Reading a minibinder interface on the HIPP4 HMA domain

A glutamate on one of the target's loops is the hub of this site, with several binder residues gathered around it. The target is the HMA domain of Arabidopsis thaliana heavy metal-associated isoprenylated plant protein 4, and the binder has 83 residues. All structures and outcomes here are computed predictions, so real binding may differ.

Target sequence: IITAVYKVHLHCRKCACDIKKPLLRFQGVQNVDFDLEKNEIKVKGKIEVVKIHKQIEKWSKKKVELI

Starting binder: SSETRAVVAEARRRLRGSRRRLRRVRRRLRRRLRRAGEEDLVPPAEEVEKMTDEEAEEALAWGIALAVKKGLVNLEDVLGGDD

Predicted starting complex, target first:
Amino acid sequence: IITAVYKVHLHCRKCACDIKKPLLRFQGVQNVDFDLEKNEIKVKGKIEVVKIHKQIEKWSKKKVELI
Amino acid sequence: SSETRAVVAEARRRLRGSRRRLRRVRRRLRRRLRRAGEEDLVPPAEEVEKMTDEEAEEALAWGIALAVKKGLVNLEDVLGGDD
Repeated sequence: IITAVYKVHLHCRKCACDIKKPLLRFQGVQNVDFDLEKNEIKVKGKIEVVKIHKQIEKWSKKKVELI
Repeated sequence: SSETRAVVAEARRRLRGSRRRLRRVRRRLRRRLRRAGEEDLVPPAEEVEKMTDEEAEEALAWGIALAVKKGLVNLEDVLGGDD
């Protein structure tokens, strides 16, 4: 179980929900939180960090930084 | 933080009711943030045009509040006046 933190500018709660929902269905993902103030998605679970990174970039169509 | 949320609430209130003003404030804020390399705090115009008024107000209010927190703008510089 690990927690990966990704920086991405999503701007609003609905925009963040559009990323959170498919992430929660991703294999091994146990929890997803988005912080609008920090612009961070925290993904916790038995996850492949790089694969999640690429998926967030694909869905958001934004630059995403793994922290 | 409660301070950041208070700024978000105030900015949101001042943006409500005019899509034209919202677009003008977005351009002003993005231009000022570009000098600091922080233009990503503000959603691109094409994203804003796809948002509901409420979503756009929220997104821009967060951009303003975060820019204020970083010391890059003050609230009146961005929201001041009726222009």

That glutamate is E37. At the start, the binder's S1 and T4 hydrogen bond to it, K69 forms a salt bridge with it, and W62 and L66 lie against it. Other binder residues meet the target's stretch from H9 to K14. Every change below is in the binder, and each step is compared with the running best, initially the starting design.

1. Variant D40E with W62I behaves as a severely compromised binder in the prediction. D40, in a loop, touches the target's H9 and hydrogen bonds to it through the backbone, while W62, in helix 4, covers the target's L36 and E37. The variant has no reliable pose. Losing the broad indole ring is a plausible cause, but the two changes cannot be separated.

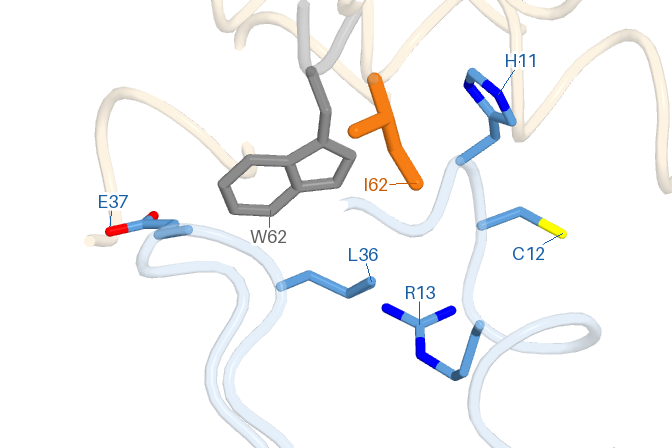
W62I near target H11, L36 and E37, with the old side chain in gray, the new one in orange and target residues in blue. Each close-up shows one of several predicted models, with close polar atoms joined by dashes; the text goes by what most predictions agree on, which may be fewer bonds.

2. The W62R and L66I variant is judged far worse in predicted binding. Both original helix 4 residues rest on the target's E37. Arginine might seem a natural partner for that acid, yet no dependable complex emerges. Either the lost ring or isoleucine's branching near the backbone could be responsible.

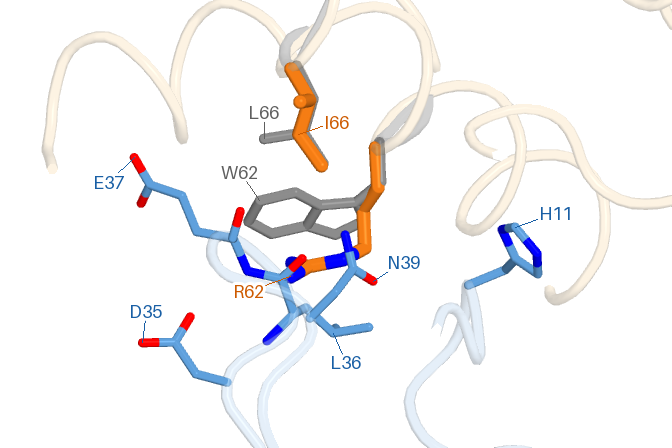
W62R and L66I, laid onto the earlier pose, near target H11, L36, E37 and N39.

3. P43F with E55Q leaves a much weaker predicted binder. The loop residue P43 sits against the target's H11, and E55 in helix 4 against its K14. The pair replaces a compact, rigid residue with a bulky one and removes a negative charge beside a lysine. Either could hurt, and the pose is too uncertain to tell.

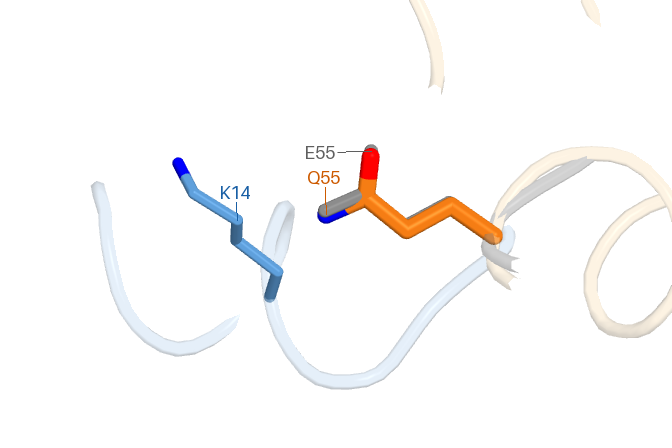
E55Q, laid onto the earlier pose, beside target K14.

4. Variant M51S is modelled as a badly compromised binder. M51 lies in a loop and only grazes the target's C15, so that contact hardly explains why the variant cannot be placed with confidence. Perhaps methionine supports the binder's own fold.

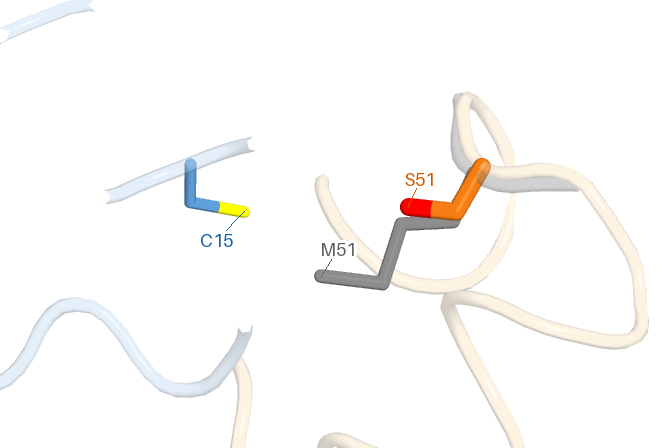
M51S, laid onto the earlier pose, beside target C15.

5. The L66V variant comes out far worse in computed binding. Leucine leans on the target's E37, whereas the valine variant finds no trustworthy pose. Valine is shorter and less comfortable in a helix, and it offers this polar patch no hydrogen bonding partner.

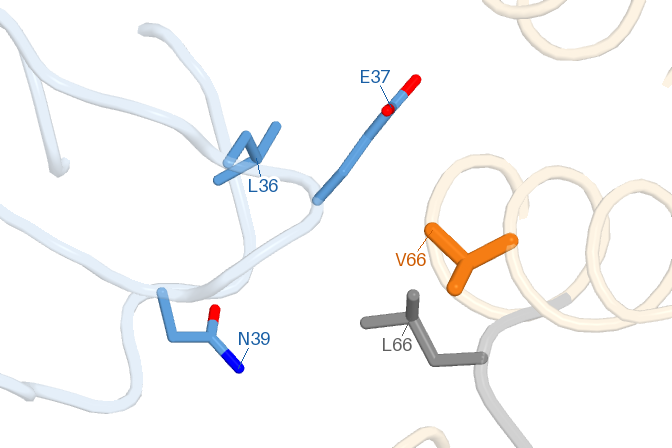
L66V near target L36, E37 and N39.

6. L66K makes a much stronger predicted binder. Lysine keeps the contact with the target's E37 and adds hydrogen bonds to the backbones of L10 and L36, as well as to N39. Its carbon chain apparently does leucine's job while its amine ties the two target loops together. A salt bridge from the binder's E47 to the target's K62 disappears, evidently an affordable loss. This becomes the running best.

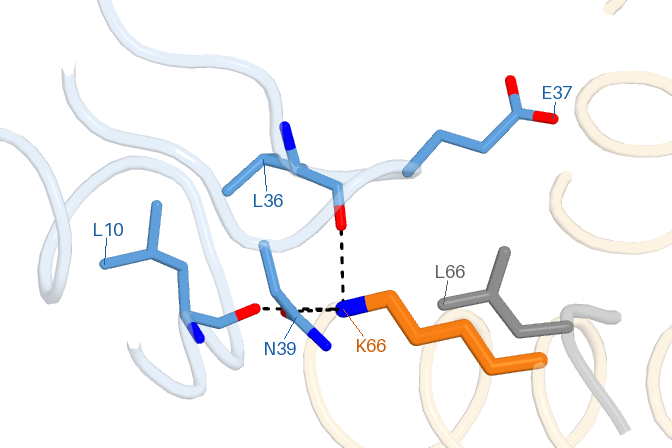
L66K among target L10, L36, E37 and N39.

7. Variant E55Y is predicted to be a heavily compromised binder. Tyrosine lies against the target's K14 just as glutamate does, so the contacts alone do not explain the drop. A large, rigid ring may fit poorly at this spot on helix 4.

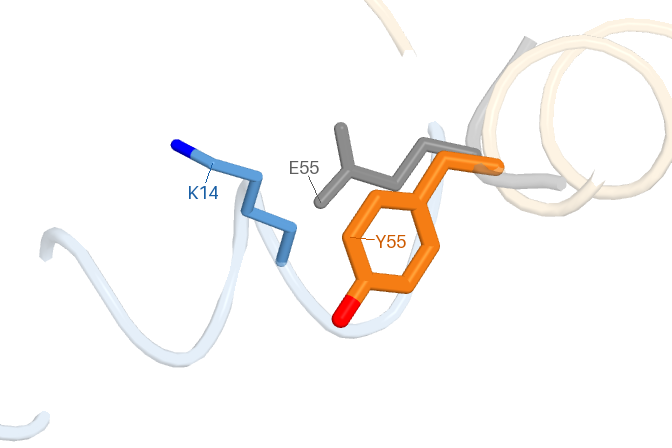
E55Y beside target K14.

8. The L41M and P43T variant is rated far worse in modelled binding. Locally these loop changes look attractive: methionine settles on the target's H9, which leucine only brushes, and threonine keeps the H11 contact while adding a hydrogen bond. However, the binder's E58 loses its hydrogen bond to the target's R13 backbone. The pair may shift how the binder sits, at a cost that outweighs the new contacts.

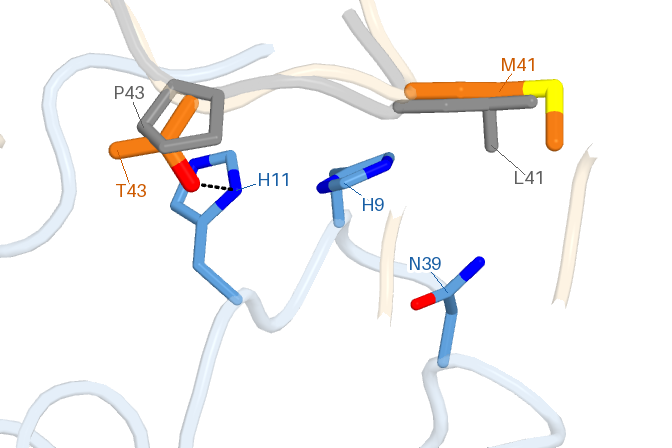
L41M and P43T near target H9, H11 and N39.

9. E55M leaves the binder about equally good in the prediction. Methionine takes over the contact with the target's K14, which suggests that a negative charge is optional here and that a flexible chain fits where tyrosine struggles. The running best keeps E55.

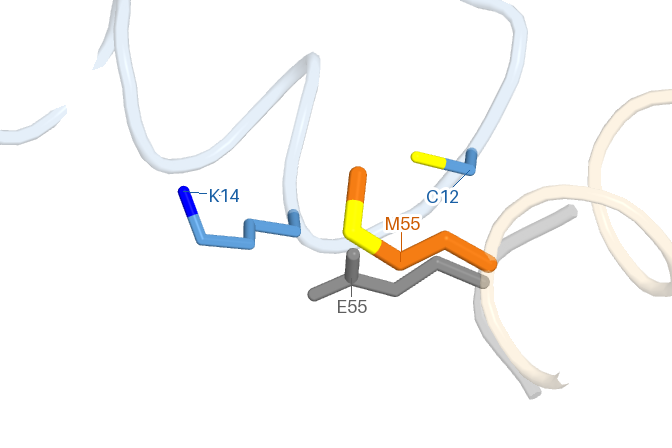
E55M near target C12 and K14.

10. Variant E55D with K69R behaves as an improved binder in the model. Both helix 4 positions keep their partners, with aspartate against the target's K14 and arginine in a salt bridge with E37. A shorter acid or arginine's broader charged group might fit better, but the contacts do not reveal which matters. Both changes join L66K in the running best.

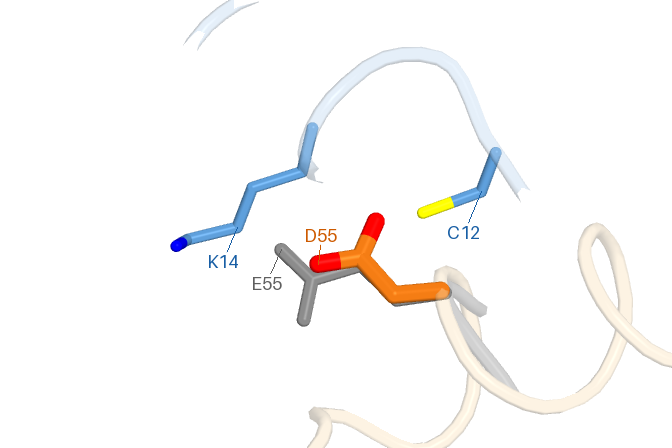
E55D near target C12 and K14.

11. The P43Y and M51E variant is judged far worse in expected binding. Tyrosine still meets the target's H11, and glutamate trades methionine's faint contact with C15 for a salt bridge to K14. The gain may be outweighed by losing proline's stiffness or methionine's hydrophobic bulk in the loop, though neither is isolated here.

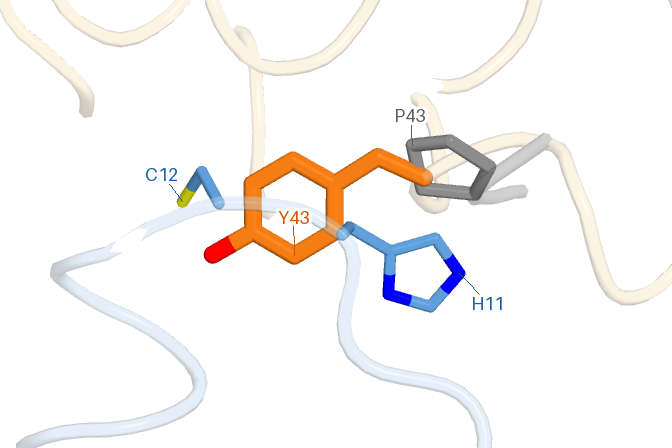
P43Y near target H11 and C12.

12. K66N gives a much weaker predicted binder. Asparagine scarcely reaches the target's L36, E37 and N39, and all of lysine's hydrogen bonds vanish. Elsewhere the binder's E47 regains its salt bridge with the target's K62, D55 touches C12, and R69 bonds to the E37 backbone, without making up the loss. Polarity alone seems insufficient at position 66, which probably needs lysine's reach and charge.

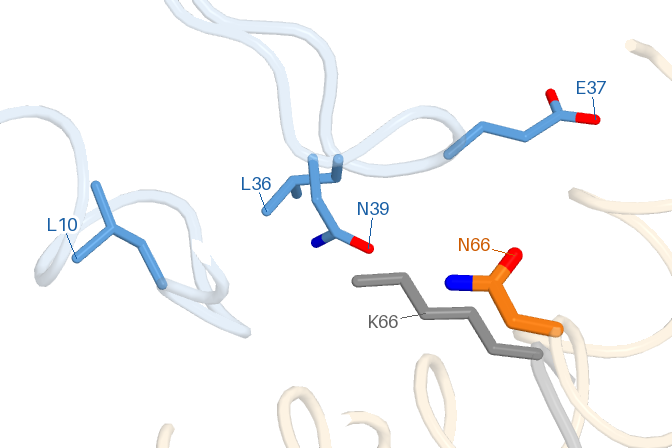
K66N among target L10, L36, E37 and N39.

13. Variant S1Y with E58D is computed to be a severely compromised binder. The terminal S1 hydrogen bonds to the target's E37, while E58 in helix 4 lies on C12 and bonds to the R13 backbone. No convincing pose remains. Aspartate may fall short of that backbone, or tyrosine may crowd E37.

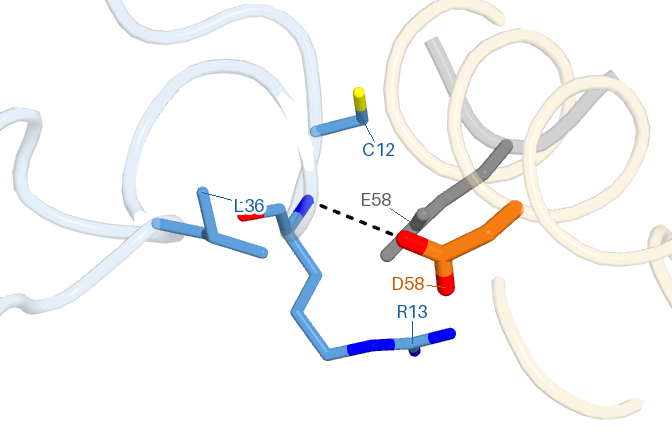
E58D near target C12, R13 and L36.

14. The D40G variant is judged roughly equivalent in predicted binding. Aspartate's packing against the target's H9 gives way to a hydrogen bond from the glycine backbone. The side chain at this loop position therefore looks dispensable. The running best keeps D40.

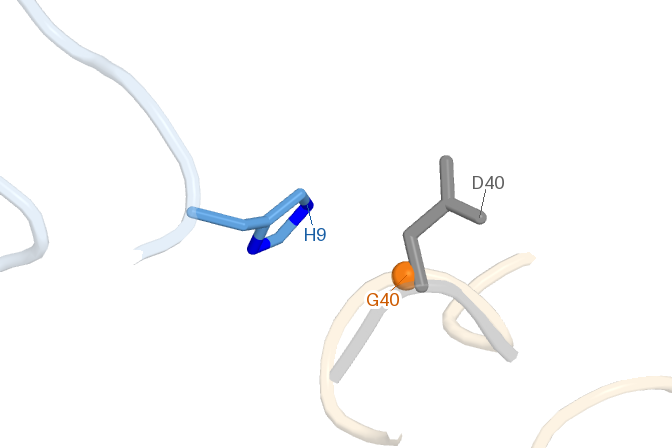
D40G beside target H9.

15. A59H with W62Y leaves a far weaker binder in the model. In helix 4, A59 sits against the target's H11 and W62 against L36 and E37. The variant's placement is unreliable. Histidine may be too large for the alanine's space, and tyrosine may cover less than tryptophan, but their effects are entangled.

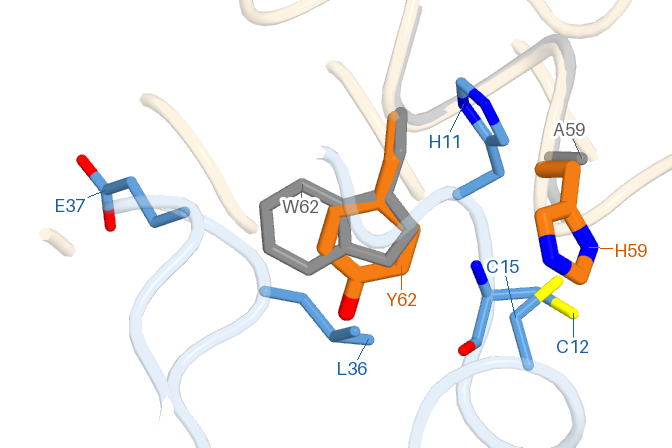
A59H and W62Y, laid onto the earlier pose, near target H11, C12, L36 and E37.

16. Variant A59E behaves as a badly compromised binder in the prediction. The small methyl group against the target's H11 becomes a long, charged side chain, and the complex no longer has a credible pose. This single change suggests that the helix approaches the target too closely here to accept glutamate.

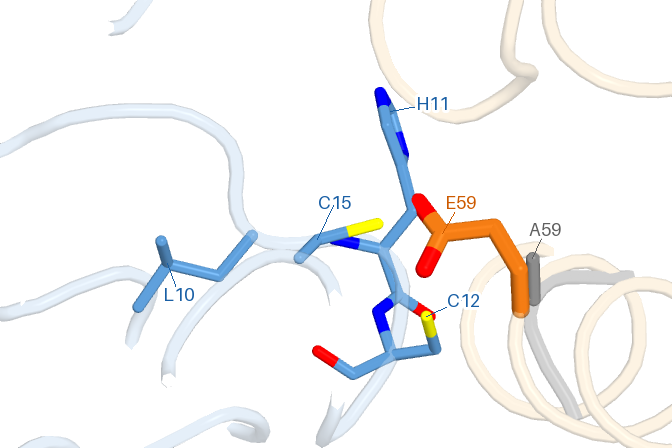
A59E, laid onto the earlier pose, near target L10, H11, C12 and C15.

17. The E58K and A59F variant is rated far worse in computed binding, with no dependable pose. Lysine cannot accept the hydrogen bond that glutamate presumably takes from the target's R13 backbone, and phenylalanine puts a large ring where alanine meets H11. Crowding would fit every substitution tried at position 59, although the charge reversal may contribute too.

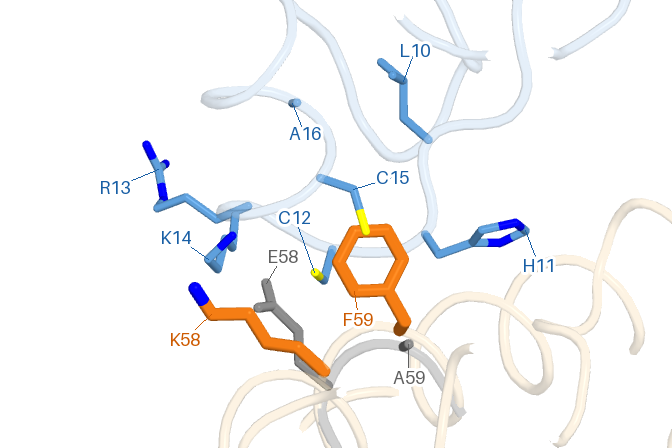
A59F and E58K, laid onto the earlier pose, near target H11, C12, R13 and K14.

The best design overall is the one from step 10, carrying E55D, L66K and K69R. It has a confidently modelled interface and is predicted to bind far better than the start.

Final binder: SSETRAVVAEARRRLRGSRRRLRRVRRRLRRRLRRAGEEDLVPPAEEVEKMTDEDAEEALAWGIAKAVRKGLVNLEDVLGGDD

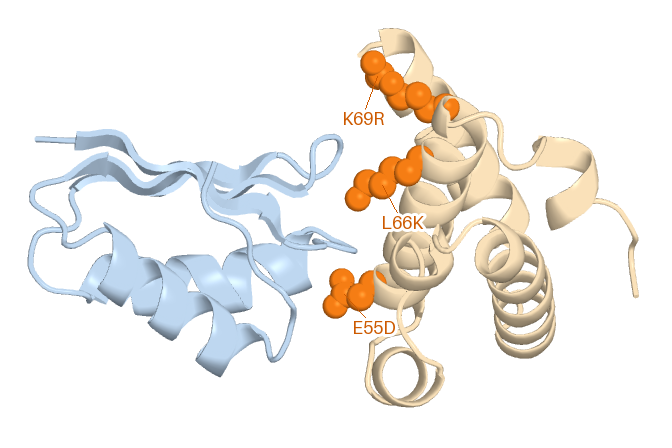
The final complex, with the target in pale blue, the binder in pale orange and the side chains that differ from the start as orange spheres.

So what does this target want? The predictions favor an interface carried by the binder's helix 4, above all by a lysine at 66 that reaches the target's L10 and L36 backbones and N39 while lying against E37. Leucine, valine and asparagine all do much worse there. Around E37, the favored design also has a positive residue at 69 and small hydrogen bonding residues at 1 and 4.

The predictions also favor alanine at 59 against the target's H11 and methionine at 51, each supported by a single change. Tryptophan at 62, glutamate at 58 and proline at 43 look worth keeping, though they are only ever replaced alongside another residue. There is more freedom at 40, where glycine serves, and at 55, which accepts an acid or methionine beside the target's K14. Avoid tyrosine at 55, bulk at 59 and short side chains at 66, and be wary of new loop contacts that come at the expense of proline or an existing backbone hydrogen bond.